Biochemist: The target is a cyclic nucleotide-binding domain-containing protein from Hyphomicrobiales.

Target sequence: MTIEKCINEYDASEMIFEEGSTGRELFVVLDGKVDIVKNSGADRTVIVTLGKGEFFGEMAVIDGSARSASAVAAIAGTRVMRINHARFVYLVSQQPAFALMIMDALSKRLRASNAVNFRTAAP

Starting antibody Fv: VH: EVQLVQSGAEVKKPGASVKVSCKASGYSITFSTIHWVRQAPGQGLEWIGYILAAINLITYRRKFQGRVTMTADTSTSTVYMELSSLRSEDTAVYYCARAIRNSSTGEMFVYWGQGTLVTVSS VL: DVQVTQSPSSLSASVGDRVTITCRSSQSVDDDDDDDEISWYLHKPGKAPQLLIYEESKRASGVPDRFSGSGSGTDFTLTISSLQPEDFATYYCQQSNIKSSTFGQGTKVEIK

Modelled complex:
Amino acid sequence: MTIEKCINEYDASEMIFEEGSTGRELFVVLDGKVDIVKNSGADRTVIVTLGKGEFFGEMAVIDGSARSASAVAAIAGTRVMRINHARFVYLVSQQPAFALMIMDALSKRLRASNAVNFRTAAP
Amino acid sequence: EVQLVQSGAEVKKPGASVKVSCKASGYSITFSTIHWVRQAPGQGLEWIGYILAAINLITYRRKFQGRVTMTADTSTSTVYMELSSLRSEDTAVYYCARAIRNSSTGEMFVYWGQGTLVTVSS
Amino acid sequence: DVQVTQSPSSLSASVGDRVTITCRSSQSVDDDDDDDEISWYLHKPGKAPQLLIYEESKRASGVPDRFSGSGSGTDFTLTISSLQPEDFATYYCQQSNIKSSTFGQGTKVEIK
Repeated sequence: MTIEKCINEYDASEMIFEEGSTGRELFVVLDGKVDIVKNSGADRTVIVTLGKGEFFGEMAVIDGSARSASAVAAIAGTRVMRINHARFVYLVSQQPAFALMIMDALSKRLRASNAVNFRTAAP
Repeated sequence: EVQLVQSGAEVKKPGASVKVSCKASGYSITFSTIHWVRQAPGQGLEWIGYILAAINLITYRRKFQGRVTMTADTSTSTVYMELSSLRSEDTAVYYCARAIRNSSTGEMFVYWGQGTLVTVSS
Repeated sequence: DVQVTQSPSSLSASVGDRVTITCRSSQSVDDDDDDDEISWYLHKPGKAPQLLIYEESKRASGVPDRFSGSGSGTDFTLTISSLQPEDFATYYCQQSNIKSSTFGQGTKVEIK
């Protein structure tokens, strides 16, 4: 398989994966934008919009959990690279900078989550 | 005419370095893979490596590890391949190739530069 | 590294002949996950290579249906069902995965 088989292009509003699905692939935005969406009854809430160089779906790759939200292309022509677990392990082993990019993003997300928890946590 | 334009022919001495450019017009190169392939006189095609600039993903054939460097300048839609410690057997035509998959159909396209002759002689 | 061996190295043929070129890889395309791929290219002197077949058997856009690819495991074949004057060239198979890519040595198809 060539690396090009891992790259998909999406139309606006096209689903990349659905909340609750069991895929074990990580995704990196190459171009365009991806909305991370939670469903609450009949309503959909965009939790975050991801742009070029940002990744999503990492929890399923790392720990095997079901998708915690849906991922939807926000604009036409959005290009996304798909990385399954075996490819992720290979890339990390060959290019440590790739792993550092992911760890940096997770660290930022953890810091943001800790800030919210300190504000809302009432012992 | 090709969609990728490469820099002109170069003559180098053994031990020197060469840097070949590959410029895409009308398309951004950062979101597609750029491969480098060479052909020495009387020899077959030899793959050197690829770069996916958008995420700085770079892979070299083991034979070239330590002598080849691929970089990209996204503002000019240009990819570079630099080969150091040149030897006479590095004399070849060097091609860049842009590889793209159509997501709807699964169809693969490969677009080639015109080639760059690098001659290594004393 | 993966080794890729083509056979024959060269052949002479006439317009209208059926031509078969084989490609053998040191690493099976089917044994691992979906990482490996076989492609076929045409190359004429002074011109850039041209993709003929990708994913073992799929014809690239604009490639005539006289070109076909087949095979599995370690053994693959390019067939030209009826050789045309423009088909005299050197043909390469290529095995690719996320780690690397390897071309075969090439098969030169010459006019008889």

Structural biologist: All the structures and binding effects here are computed predictions, not measurements.

Biochemist: Numbering each chain sequentially, what does heavy-chain T33→Y + light-chain E37→Y + light-chain I98→F do?

Structural biologist: It gives a far poorer predicted binder, so the start remains our reference. Originally, T33 hydrogen-bonds to target E4, E37 touches target M1, and I98 meets target I3 and R87. The candidate cannot be placed reliably on the target, leaving the cause unclear.

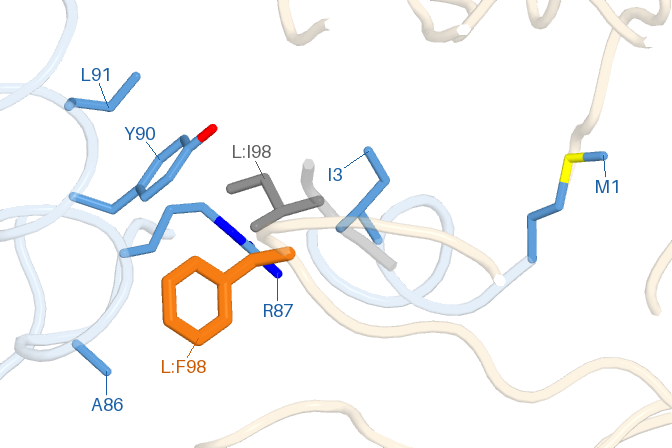
Light-chain I98→F near target I3, R87 and Y90, with the old side chain gray, the new one orange and target residues blue. Dashes in these pictures mark polar contacts in a single prediction; the discussion ignores those that don't recur across predictions.

Biochemist: And light-chain I98→F alone?

Structural biologist: The modelled interface improves, making this the reference. In CDR-L3, isoleucine touches target I3 and R87, whereas phenylalanine lies against R87 and Y90, a helical surface that plausibly suits a flat ring. The earlier loss therefore probably involves one or both tyrosines.

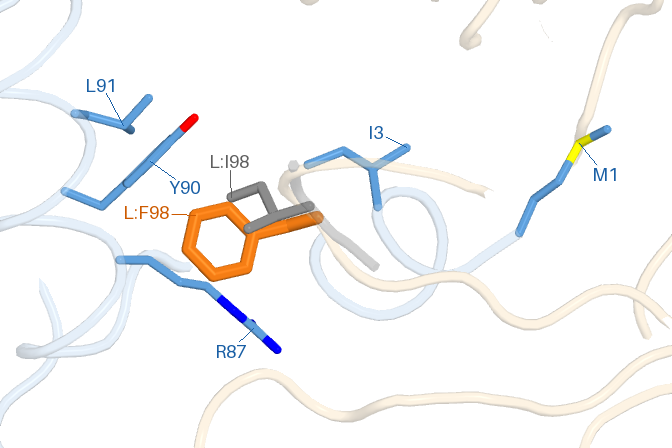
Light-chain I98→F beside target I3, R87, Y90 and L91.

Biochemist: What about heavy-chain R101→Y?

Structural biologist: It is a better predicted binder and becomes the reference. Both side chains rest against target E4 and K5 from CDR-H3. Removing a positive charge beside that lysine may help: light-chain E55 gains a salt bridge to it, although light-chain D35 loses its bridge to target R87.

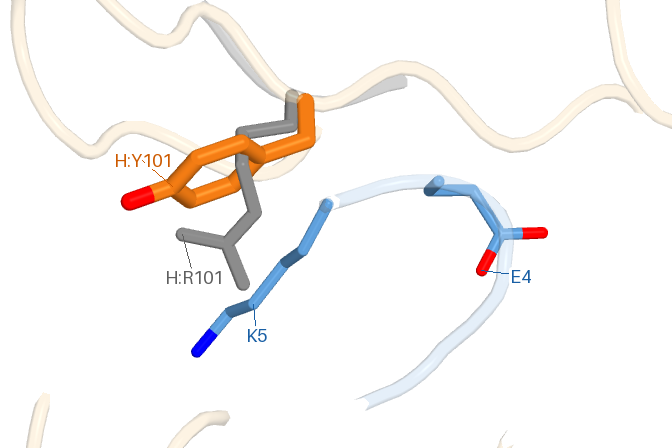
Heavy-chain R101→Y with target E4 and K5.

Biochemist: How does heavy-chain F31→S + A54→V fare?

Structural biologist: The modelled interface improves, and both swaps carry forward. In CDR-H1, serine gives up phenylalanine's packing against target D31 and K52, keeps target L30, and hydrogen-bonds through its backbone to target R79. In CDR-H2, valine reaches target K52 as well as L30. Neither swap can be credited separately.

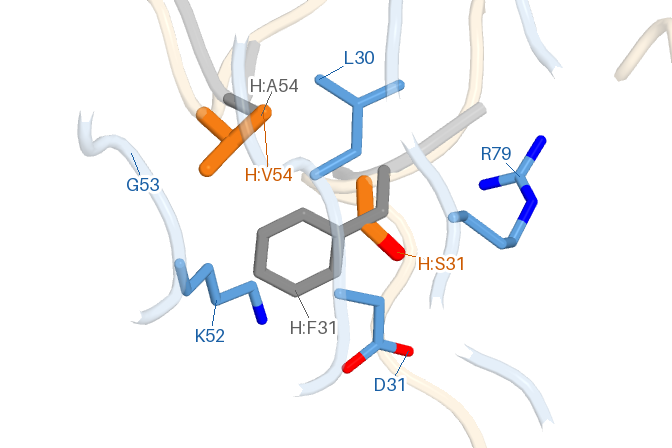
Heavy-chain F31→S + A54→V among target L30, D31, K52 and R79.

Biochemist: What happens with heavy-chain S104→K?

Structural biologist: Predicted binding is about the same, so the reference stands. Serine only grazes target E9, while lysine forms salt bridges from CDR-H3 to target D11 and E14. The cost of stripping water from these charges may offset their attraction.

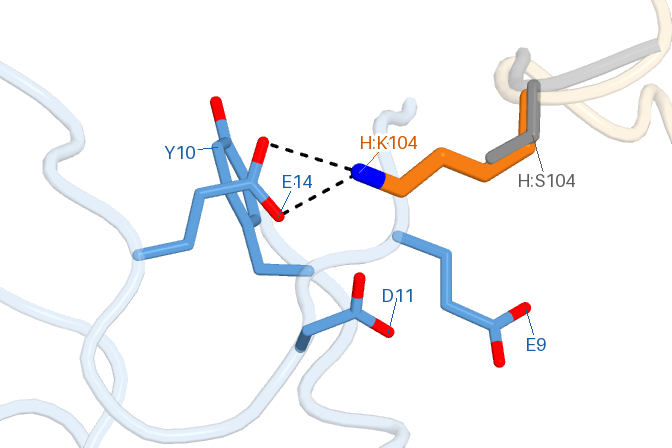
Heavy-chain S104→K near target E9, D11 and E14.

Biochemist: And heavy-chain T30→D + A53→S + I55→P?

Structural biologist: The modelled interface holds level, and none is kept. Aspartate turns a glancing contact with target K52 into a salt bridge, while position 53 has no lasting contact either way. Proline keeps target V28 and adds M101, but heavy-chain V54 loses target L30. Gains and losses may cancel.

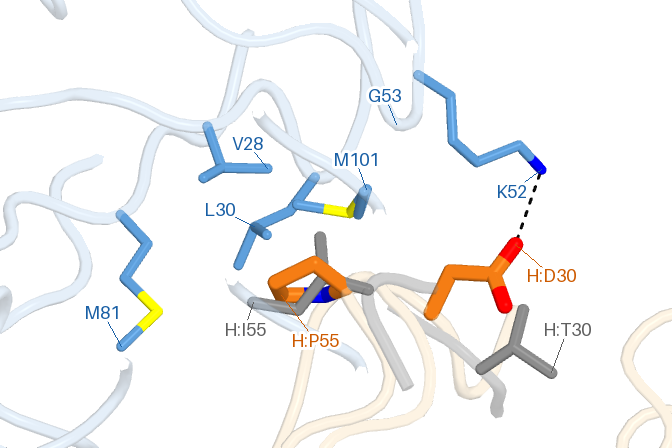
Heavy-chain T30→D + I55→P with target V28, K52 and M101.

Biochemist: What does heavy-chain L52→F do?

Structural biologist: This candidate is a poorer predicted binder, so leucine stays. The CDR-H2 ring retains target I3 and L30 and adds I7 and M81, while light-chain E37 loses target T2. The contacts don't readily explain the decline; perhaps the extra bulk disturbs the fit.

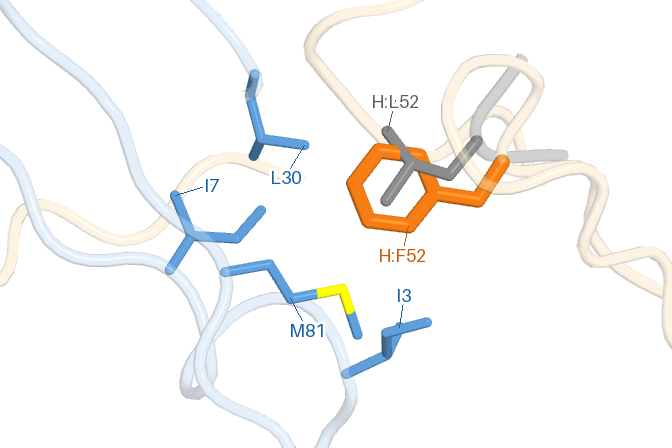
Heavy-chain L52→F among target I3, I7, L30 and M81.

Biochemist: How about heavy-chain T30→S?

Structural biologist: The prediction hardly moves, and threonine remains. Serine hydrogen-bonds to target K52, which threonine merely brushes. As with aspartate, engaging that lysine from here seems to add little.

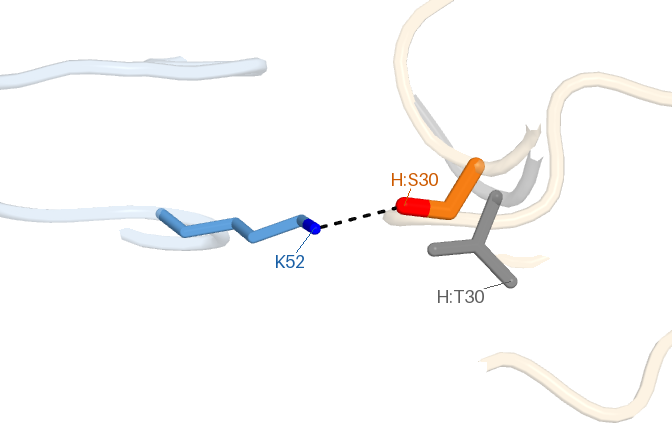
Heavy-chain T30→S beside target K52.

Biochemist: And heavy-chain I55→V + light-chain K99→F?

Structural biologist: Predicted binding is comparable, leaving the reference in place. Valine touches target V28 as isoleucine does. Phenylalanine extends lysine's contact with target Y90 to R87 and L91, but light-chain F98 loses target M81, Y90 and L91. The neighbouring rings may compete for one surface.

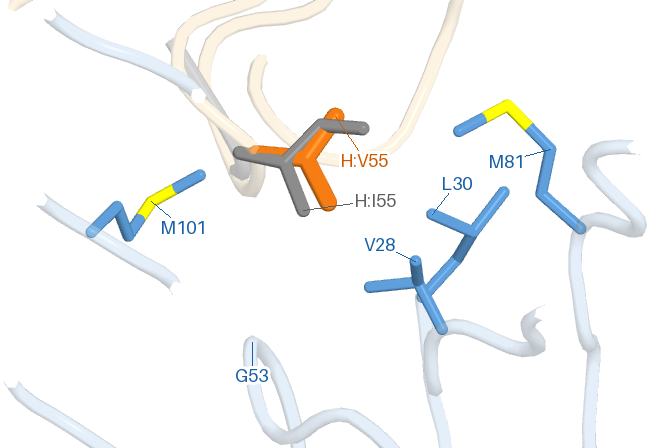
Heavy-chain I55→V near target V28, L30 and M81.

Biochemist: What comes of heavy-chain Y50→F + Y101→F?

Structural biologist: The modelled interface neither improves nor deteriorates, so both tyrosines stay. Position 50 still meets target I3, and position 101 target E4 and K5, suggesting that the hydroxyls are dispensable.

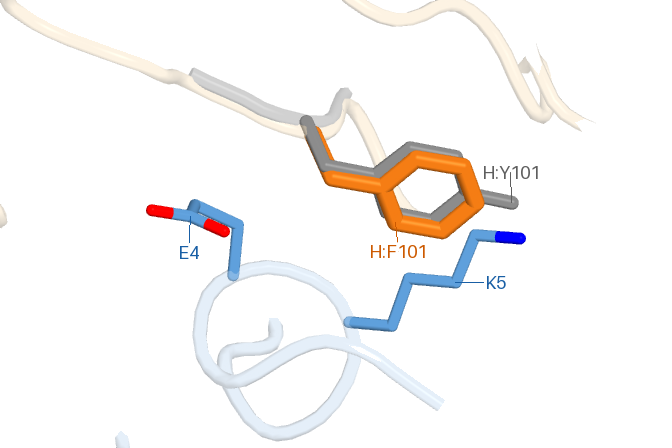
Heavy-chain Y101→F with target E4 and K5.

Biochemist: What about heavy-chain S32→N + T33→S?

Structural biologist: There is no clear predicted difference, and neither is adopted. Position 32 skims target R79 either way. At 33, serine trades threonine's packing against target I3 and E4 for a hydrogen bond to E4, possibly an even exchange.

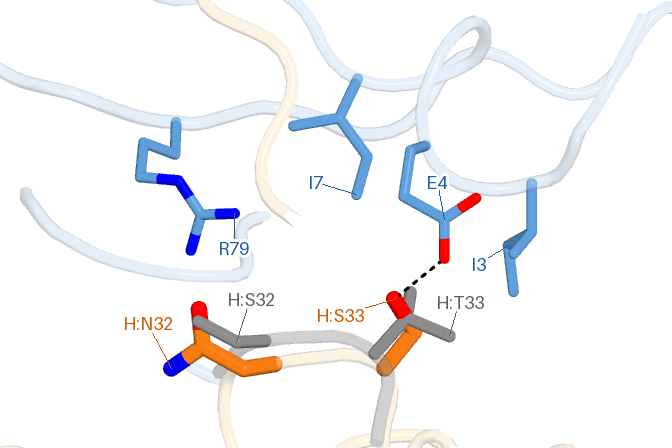
Heavy-chain S32→N + T33→S near target I3, E4 and R79.

Biochemist: How does heavy-chain L57→A + heavy-chain S104→K + light-chain N97→D fare?

Structural biologist: It is a better predicted binder and the new reference. Position 57 shifts from target I3 to L91. Nearby, heavy-chain N56 gains target A97, heavy-chain T59 gains target Y90, and heavy-chain I58 exchanges its backbone hydrogen bond to target Q95 for packing. The lysine lies against target Y10 and pairs with D11 and E14, while light-chain position 97 still only grazes target M1 and T2.

Since the lysine swap alone changes little, a smaller residue at 57 may help by letting CDR-H2 settle, but no candidate isolates it.

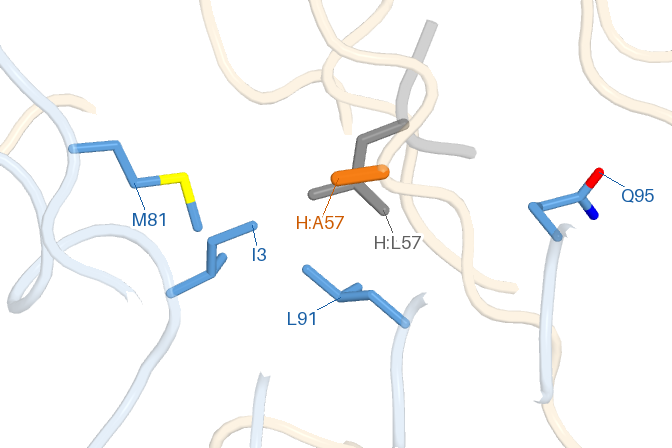
Heavy-chain L57→A among target I3, M81, L91 and Q95.

Biochemist: And light-chain F98→Q?

Structural biologist: The modelled interface deteriorates sharply, so phenylalanine stays. In this reference, the ring nestles among target I3, C6, M81, R87, Y90 and L91. Glutamine reaches only target T2 and I3, and heavy-chain L52 and A57 lose packing too. A polar amide appears ill suited to this largely hydrophobic pocket.

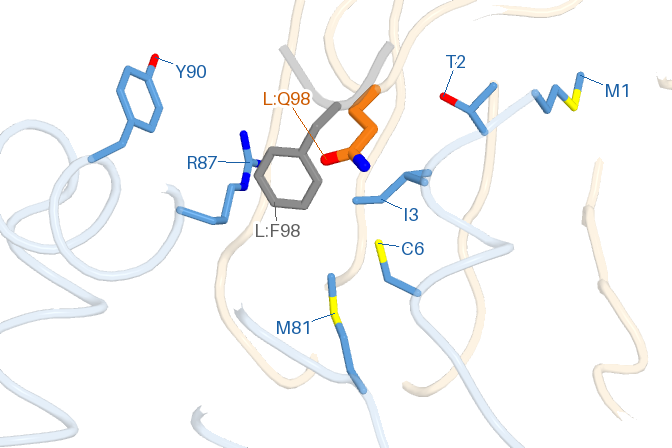
Light-chain F98→Q with target T2, I3, M81, R87 and Y90.

Biochemist: What does heavy-chain K104→R + light-chain K99→F do?

Structural biologist: The result is a poorer predicted binder, and the reference holds. Arginine keeps the bridges to target D11 and E14 but trades packing against target Y10 for a hydrogen bond to the target's E9 backbone. Phenylalanine again spreads from target Y90 to R87 and L91, while heavy-chain A57 loses target L91. Either swap could be responsible.

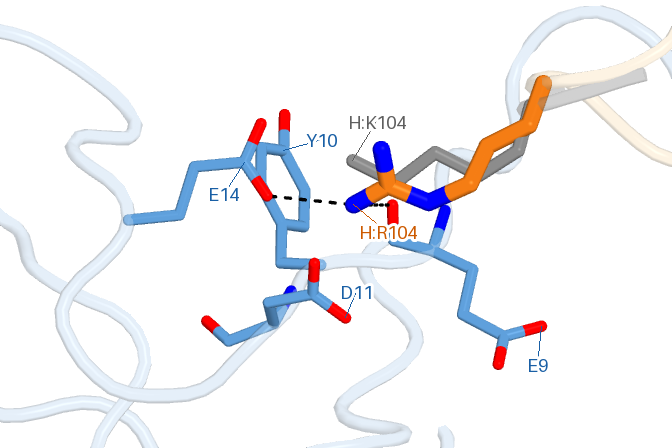
Heavy-chain K104→R beside target E9, Y10, D11 and E14.

Biochemist: Which candidate ranks highest overall?

Structural biologist: The one carrying heavy-chain F31→S + A54→V + L57→A + R101→Y + S104→K and light-chain N97→D + I98→F. It is a far better predicted binder than the start, with a confidently modelled interface.

Its sequence: VH: EVQLVQSGAEVKKPGASVKVSCKASGYSITSSTIHWVRQAPGQGLEWIGYILAVINAITYRRKFQGRVTMTADTSTSTVYMELSSLRSEDTAVYYCARAIYNSKTGEMFVYWGQGTLVTVSS VL: DVQVTQSPSSLSASVGDRVTITCRSSQSVDDDDDDDEISWYLHKPGKAPQLLIYEESKRASGVPDRFSGSGSGTDFTLTISSLQPEDFATYYCQQSDFKSSTFGQGTKVEIK

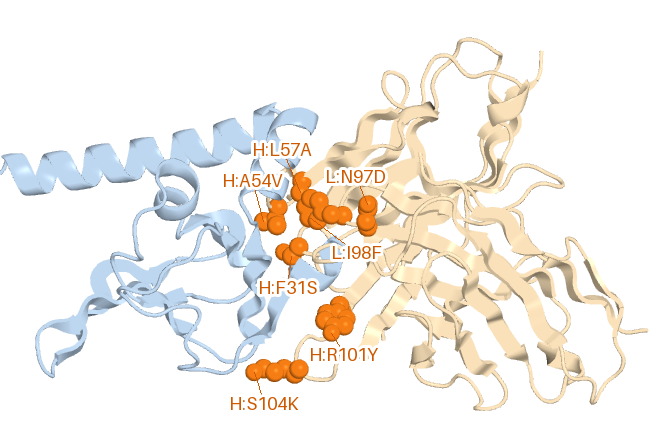
The whole final complex, with the target pale blue, the binder pale orange and side chains that differ from the start as orange spheres.

Biochemist: So what does this target want from a binder?

Structural biologist: The predictions most clearly favor an aromatic ring at light-chain 98, between the target helices bearing I3 and Y90. They also favor an uncharged ring at heavy-chain 101 against target E4 and K5, and leucine over phenylalanine at heavy-chain 52.

Compact residues at heavy-chain 31, 54 and 57 and lysine at heavy-chain 104 are favored only as parts of combinations. Around them, heavy-chain H35 hydrogen-bonds to target E4, and acidic light-chain residues pair with target K5 and R87.

The predictions argue against glutamine at light-chain 98, tyrosines together at heavy-chain 33 and light-chain 37, and heavy-chain R104 combined with light-chain F99. Added polar contacts alone change little; the models favor filling the hydrophobic pocket without crowding its neighbours.